# Antibody Fv design against an Acidipropionibacterium jensenii helix-turn-helix domain

Target, the helix-turn-helix domain: MTAQREEFLRTEEASEYLGGIPSGSLRAWRHQRKGPKSFKLGGVVRYRKSDLDAWIAQQYETSVVGDEVVTS

Starting Fv, heavy (HC) and light (LC) chains, each numbered sequentially: VH: QVQLQQPGAELVKPGASVKLSCKASGYPFILSLMHWVKQRPGRGLEWIGRISTLFGFTKYNEKFKSKATLTVDKPSSTAYMQLSSLTSEDSAVYYCARGELRGVPSMDYWGQGTTVTVSS VL: QAVVTQESALTTSPGETVTLTCRSSTGAVTERHYANWVQEKPDHLFTGLIGGTSNRFPGVPARFSGSLIGNKAALTITGAQTEDEAIYFCALTKSLITVFGGGTKLTVL

Computed backbone of the complex, before any changes:
């Protein structure tokens, strides 16, 4: 593994990466301490690409309908 | 196997609206984007817009912003495009094309297209 | 809005290498334009070949490759085959807006 695999995205780049979620929604969620993980680097909000991927996977899991028909 | 099913043809009157469907199968529909593309005879392709199937967020070509409305129905894995106030300029073949949700634009699988004919 | 320009027509022969190009009116094409290449065969058969400049979609033959050459996106067919005769469209995306080129008709004689 190389040290160059992590990508840090600004809010507008994260918006594009997430299929067009408005940057305002990302900022509002950050203020509410929810949505994808984020951090500040040099006073600028950044999103780690791997954290965006994990957040998408979690949104898919909470949105799935019909695959949970097995009764235990 | 990925399939995008579109009706073959729609005959419509000027001034009316039409709602075109694109039924997806063979992949996780809600992890994708759906693009819509217009092709007129002897002309190239015009990108109309796209919709995220999980979030419902849309982006439109400005040219089509007052013409087209994109929606999805998650339970049926179906994307829709409504075209309003039809004129002869809207006679064309309309395709849906699958894209990846995450920020790398792609259009890997395409429907067979719906031919819309606006009769005068 | 950007104008995306392609050669209108190119002719090649089986076994030859041919390169199609895709240029933007707004400047150099970069990795951030995410160039896509799409093949149209008769009866409106559209197939994606390449996305993100150079990433072949699954099932696309290895003779198709994508790159940036000069200030343009490029699709190279190494060892063209008669079944490669088709129209090839490029698409460039910036700020979630996608623009298609006019398409290149490739003839393989």

All structures and binding effects are computed, not measured, and may be mistaken.

## HC Arg102Gln and Gly103Leu

HC Arg102Gln with Gly103Leu, compared with the starting parent sequence, produces looser predicted binding. These CDR-H3 mutations remove a charge and add bulk, but neither design has a reliable pose to explain the result.

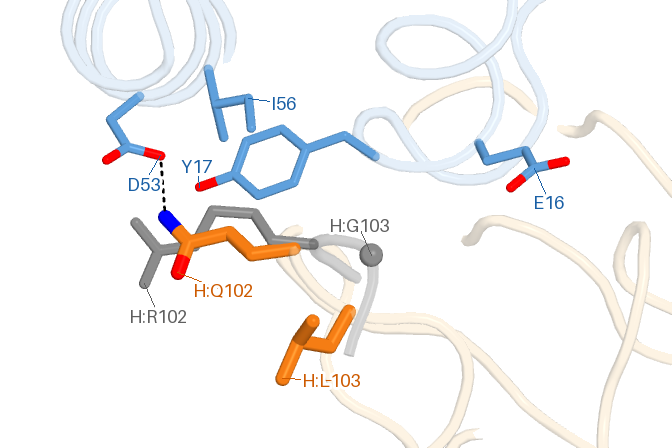
HC Arg102Gln and Gly103Leu with target Glu16, Tyr17, Asp53 and Ile56 (old side chains gray, new orange, target blue). Each close-up shows one of several predicted models, with close polar atoms joined by dashes; some don't hold up in repeat predictions, and the text doesn't count them.

## HC Leu31Gln and Leu101Glu

Predicted binding strength for HC Leu31Gln with Leu101Glu is lower than for the parent sequence. Hydrophobic side chains in CDR-H1 and CDR-H3 turn polar, and the placement on the target remains uncertain.

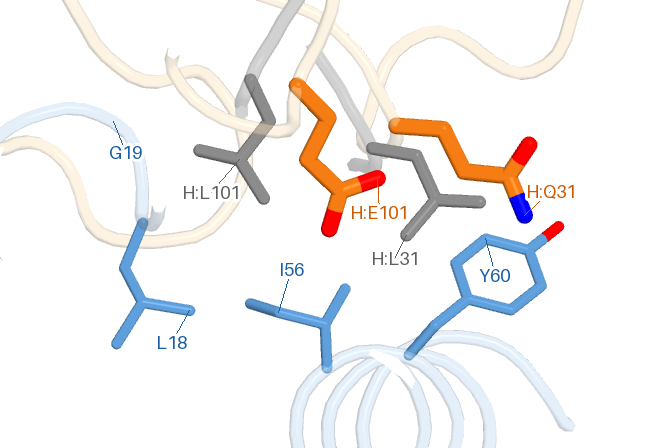
HC Leu31Gln and Leu101Glu with target Leu18, Gly19, Ile56 and Tyr60.

## HC Ile30Arg and LC Tyr34Lys

The predicted affinity of HC Ile30Arg with LC Tyr34Lys comes out ahead of the parent sequence, and both mutations carry forward. A well-defined pose emerges. In CDR-H1, Arg30 packs against target Tyr60 and hydrogen-bonds to the backbone of target Ser63. In CDR-L1, Lys34 forms a salt bridge with target Glu16. These long, basic side chains may anchor separate helices, though their contributions cannot be separated.

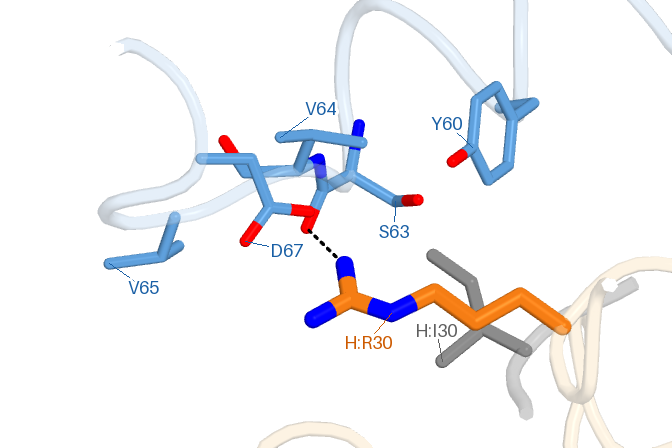
HC Ile30Arg with target Tyr60, Ser63, Val64 and Asp67.

## HC Arg30Met and Phe55Leu

HC Arg30Met with Phe55Leu gives looser modelled binding than the parent sequence. Met30 touches target Tyr60 and Ser63 but cannot donate arginine's hydrogen bond. In CDR-H2, the smaller Leu55 keeps target Ile21 and Trp55 but loses Gln59. HC Ser52 also leaves target Gly19.

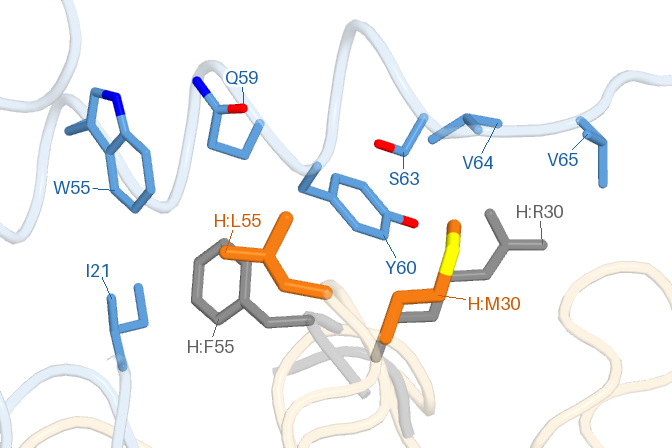
HC Arg30Met and Phe55Leu with target Ile21, Trp55, Gln59, Tyr60 and Ser63.

## HC Leu31Val and Gly103Tyr

Binding for HC Leu31Val with Gly103Tyr is predicted to be weaker than for the parent sequence. Leu31 rests on target Tyr60, while Gly103 only grazes target Glu16 and Tyr17. Valine may fall short, or tyrosine may crowd the helix, but the variant's pose is too uncertain to tell.

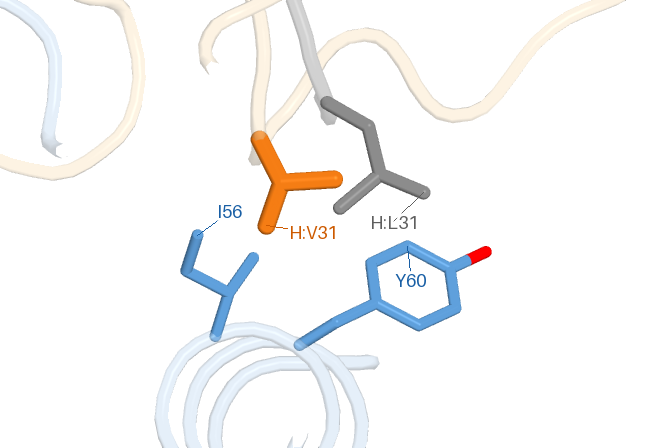
HC Leu31Val with target Ile56 and Tyr60.

## HC Arg30Trp and Leu101Ala

The computed affinity of HC Arg30Trp with Leu101Ala falls far behind the parent sequence, and the pose becomes unreliable. Tryptophan replaces the flexible arginine that bonds to target Ser63. Alanine is probably too short to reproduce Leu101's hydrophobic packing against target Leu18 and Ile56.

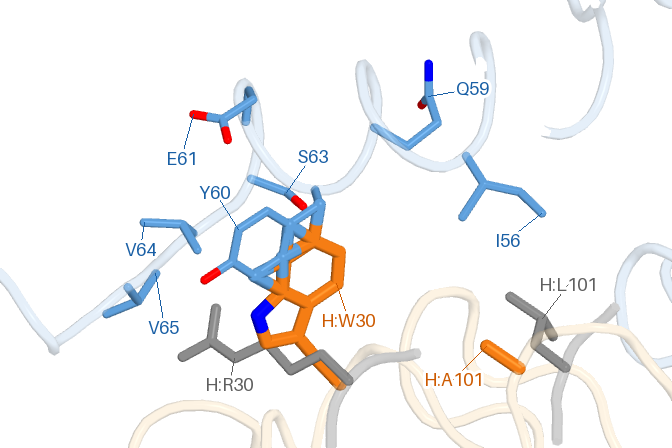
HC Arg30Trp and Leu101Ala with target Ile56, Tyr60 and Ser63.

## HC Leu101Pro and LC Leu96Val

HC Leu101Pro with LC Leu96Val produces much looser predicted binding than the parent sequence, without a settled pose. Proline constrains the loop that meets target Leu18 and Ile56. Valine shortens the CDR-L3 side chain lying against target Glu16 and Gly20. Either could disrupt the fit.

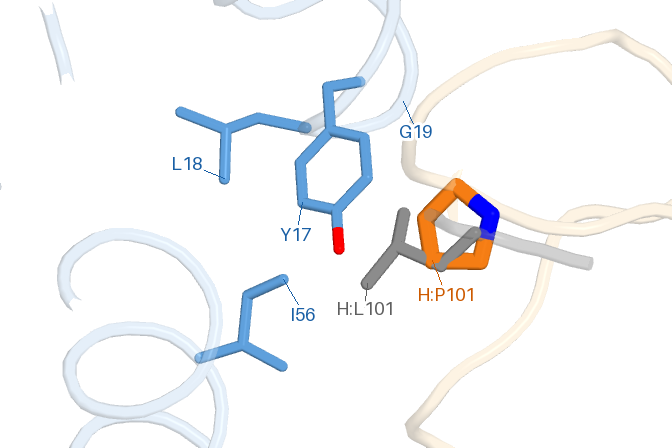
HC Leu101Pro, overlaid on the parent's pose, with target Tyr17, Leu18, Gly19 and Ile56.

## HC Leu101Val and Gly103Val

Modelled binding strength for HC Leu101Val with Gly103Val is far below that of the parent sequence. No dependable pose remains. Val101 offers less reach toward target Leu18 and Ile56, and Val103 may restrict the loop beside target Glu16 and Tyr17.

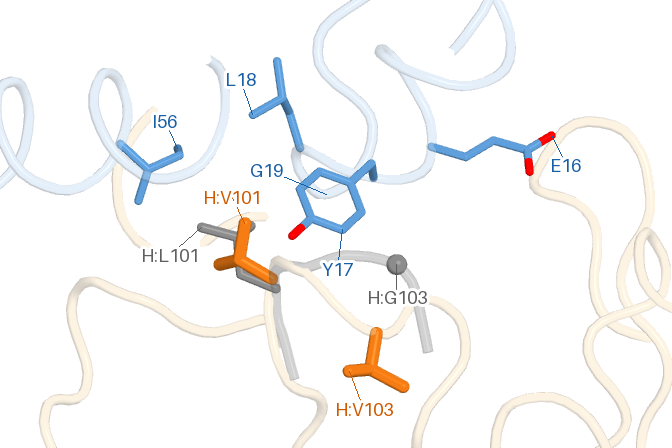
HC Leu101Val and Gly103Val with target Glu16, Tyr17, Leu18 and Ile56.

## HC Arg50Asn and Ser52Asn

The predicted affinity of HC Arg50Asn with Ser52Asn comes out about even with the parent sequence, which is retained. In CDR-H2, position 50 loses its hydrogen bond to the backbone of target Gly19. Where Ser52 merely touches Gly19, Asn52 hydrogen-bonds to the backbone of target Leu18 and Gly19. HC Phe57 also gains contact with target Trp29. The gains and loss may cancel.

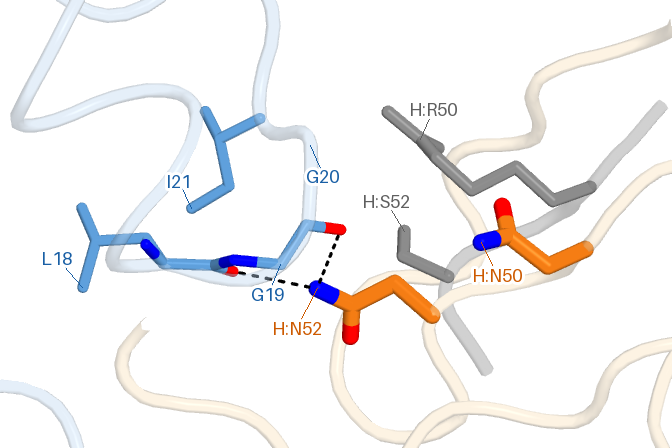
HC Arg50Asn and Ser52Asn with target Leu18, Gly19, Gly20 and Ile21.

## HC Phe55Ile and Phe57Leu

HC Phe55Ile with Phe57Leu yields much looser computed binding than the parent sequence and an uncertain pose. Phe55 covers target Ile21, Trp55 and Gln59, and Phe57 covers target Ile21 and Pro22. Smaller aliphatic side chains probably fill this largely hydrophobic surface less well than flat rings.

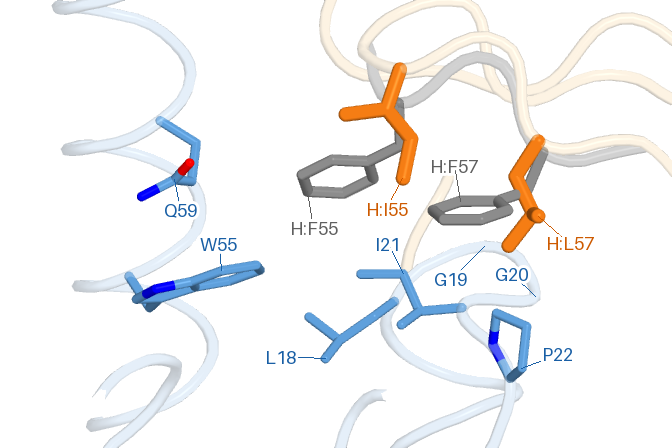
HC Phe55Ile and Phe57Leu, overlaid on the parent's pose, with target Ile21, Pro22, Trp55 and Gln59.

## HC Arg30Trp and Arg102Leu

Predicted binding for HC Arg30Trp with Arg102Leu is far weaker than for the parent sequence. Both the arginine at target Tyr60 and Ser63 and the one against target Tyr17 and Ile56 are removed. Losing their reach and charge may matter, but no reliable pose shows how.

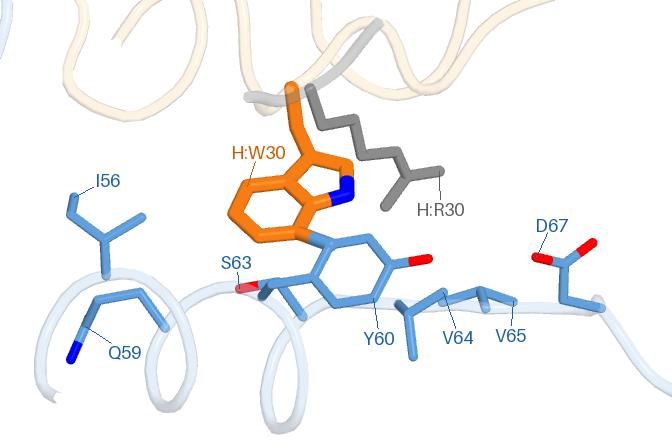
HC Arg30Trp with target Tyr60, Ser63, Val64 and Asp67.

## HC Ser52Ala and Leu101Gln

The modelled affinity of HC Ser52Ala with Leu101Gln trails the parent sequence by a wide margin, with the placement unresolved. Alanine removes a hydroxyl beside target Gly19. Glutamine brings a polar amide to target Leu18 and Ile56, a likely mismatch for these hydrophobic residues.

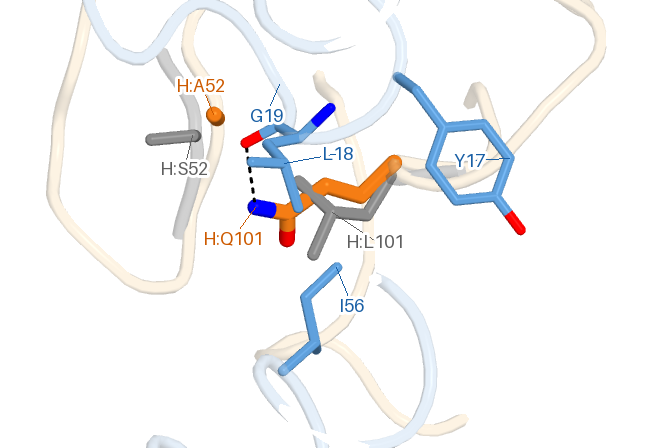
HC Ser52Ala and Leu101Gln with target Leu18, Gly19 and Ile56.

## HC Ser52Asn and Thr53Val

HC Ser52Asn with Thr53Val produces tighter predicted binding and becomes the parent sequence. Asn52 again turns simple contact with target Gly19 into hydrogen bonding with the Leu18 and Gly19 backbone, this time with HC Arg50 in place. Its amide seems suited to the exposed backbone at this helix end. Neither Thr53 nor Val53 consistently touches the target, though an indirect contribution is possible.

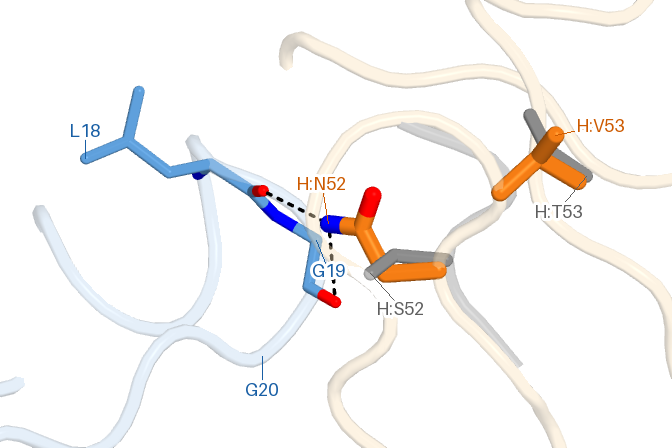
HC Ser52Asn and Thr53Val with target Leu18, Gly19 and Gly20.

## HC Gly99Ser and Pro105Phe

Computed binding strength for HC Gly99Ser with Pro105Phe is far higher than for the parent sequence, and both CDR-H3 mutations are kept. Pro105 makes no lasting contact, whereas Phe105 lies against target Glu16, Gly19 and Gly20. Glycines lack side chains, which plausibly lets the ring approach closely.

Position 99 has no stable target contact before or after, but may influence the loop's shape. HC Leu101 picks up packing with target Ile56, while HC Arg102 loses a backbone hydrogen bond to target Tyr17.

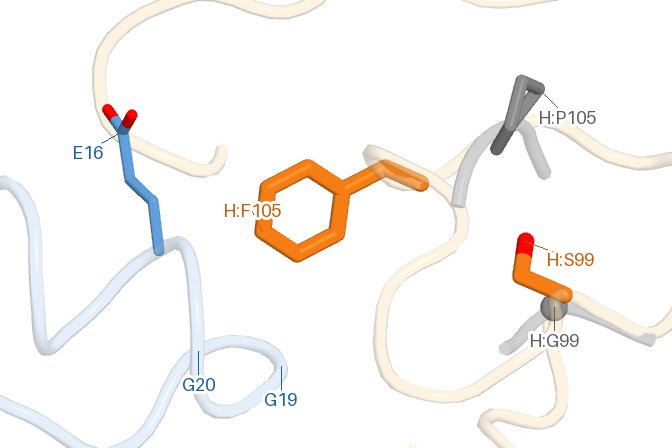
HC Gly99Ser and Pro105Phe with target Glu16, Gly19 and Gly20, the old binder overlaid on the new pose.

## HC Val104Pro and LC Leu96Lys

The predicted affinity of HC Val104Pro with LC Leu96Lys lands far behind the parent sequence, and the pose is no longer clear. Val104 has no regular target contact, but proline could reshape CDR-H3. Lysine replaces the leucine against target Glu16 and Gly20, so a nearby acid does not guarantee a benefit from added positive charge.

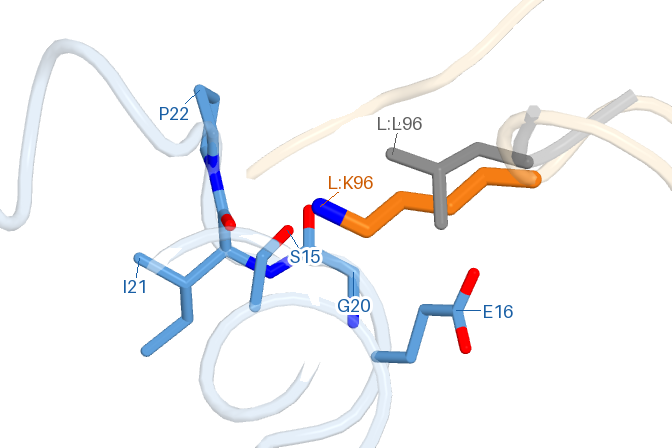
LC Leu96Lys, overlaid on the parent's pose, with target Ser15, Glu16, Gly20 and Pro22.

## HC Leu101Ile and Val104Pro

HC Leu101Ile with Val104Pro gives looser modelled binding than the parent sequence. Ile101 only brushes target Tyr17, Leu18 and Gly19, where leucine packs against Leu18 and Ile56. Pro104 gains contact with target Gly19, but HC Phe105 loses it. LC Lys34 loses its salt bridge to target Glu16, and LC Leu96 its packing there. Altered side-chain branching or loop shape may shift the wider interface.

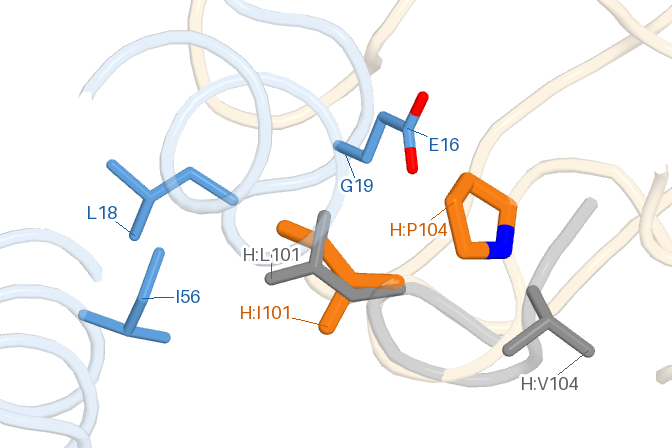
HC Leu101Ile and Val104Pro with target Glu16, Leu18, Gly19 and Ile56.

## HC Leu33Glu and Leu54Tyr

Binding for HC Leu33Glu with Leu54Tyr is predicted to be much weaker than for the parent sequence, with no trustworthy pose. Leu33 in CDR-H1 touches target Gly19, where a carboxylate could be costly to bury. Leu54 in CDR-H2 fits against target Gln59 and Tyr60, where tyrosine may be too bulky.

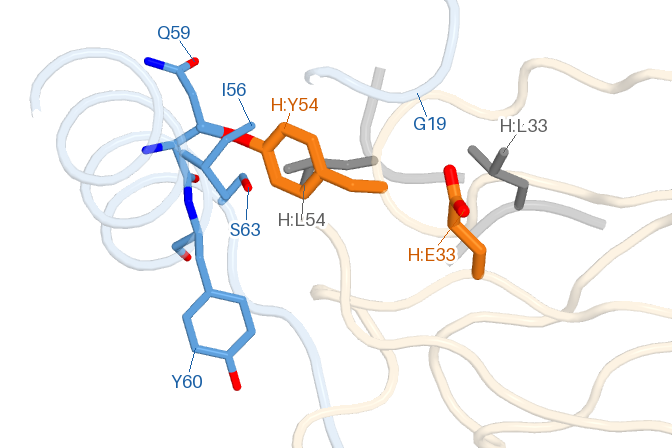
HC Leu33Glu and Leu54Tyr with target Gly19, Gln59 and Tyr60.

## HC Arg30Tyr and Phe105Leu

The computed affinity of HC Arg30Tyr with Phe105Leu comes out far behind the parent sequence. Tyr30 packs against target Tyr60, Ser63 and Val64, but lacks the hydrogen bond to Ser63 and salt bridge to Asp67 that Arg30 makes in this parent. Leu105 keeps target Gly19 and loses Glu16 and Gly20. Both losses probably contribute.

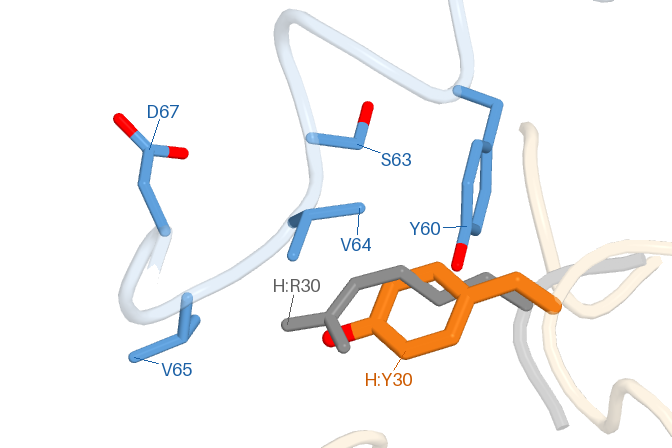
HC Arg30Tyr with target Tyr60, Ser63, Val64 and Asp67.

## Final design

The best design carries HC Ile30Arg, Ser52Asn, Thr53Val, Gly99Ser and Pro105Phe, plus LC Tyr34Lys. It has a confidently modelled interface and is predicted to bind far better than the start.

Final sequence: VH: QVQLQQPGAELVKPGASVKLSCKASGYPFRLSLMHWVKQRPGRGLEWIGRINVLFGFTKYNEKFKSKATLTVDKPSSTAYMQLSSLTSEDSAVYYCARSELRGVFSMDYWGQGTTVTVSS VL: QAVVTQESALTTSPGETVTLTCRSSTGAVTERHKANWVQEKPDHLFTGLIGGTSNRFPGVPARFSGSLIGNKAALTITGAQTEDEAIYFCALTKSLITVFGGGTKLTVL

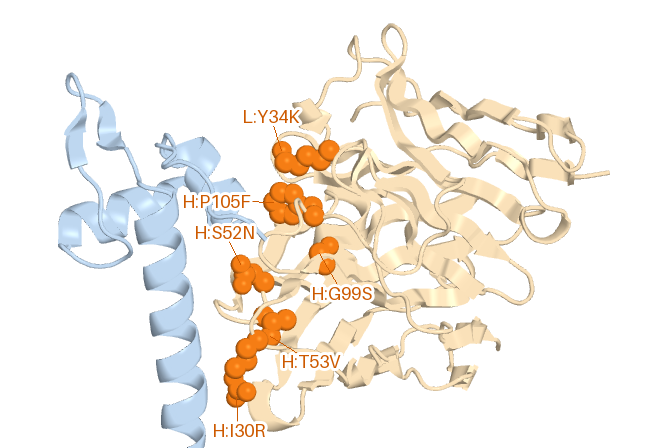
The final complex, with the target pale blue, the binder pale orange and side chains that differ from the start as orange spheres.

## What this target wants from a binder

The predictions favor basic side chains facing the target's acids: HC Arg30 at Asp67, HC Arg102 at Asp53 and LC Lys34 at Glu16. Around the target's glycine loop, they favor HC Asn52 for backbone hydrogen bonds, with HC Arg50 retained, and close packing from HC Phe105, HC Leu33 and LC Leu96.

They also favor aromatic rings at HC 55 and 57 over target Ile21, Pro22, Trp29 and Trp55. Leucine is preferred at HC 101, against target Leu18 and Ile56, and at HC 31 and 54, against target Tyr60.

The changes to avoid are replacing HC Arg30 or Leu101, shrinking the phenylalanines, making the packing leucines polar, adding bulk at HC 103 and placing proline at HC 104. Every variant pairs mutations, so these single-position preferences remain inferences.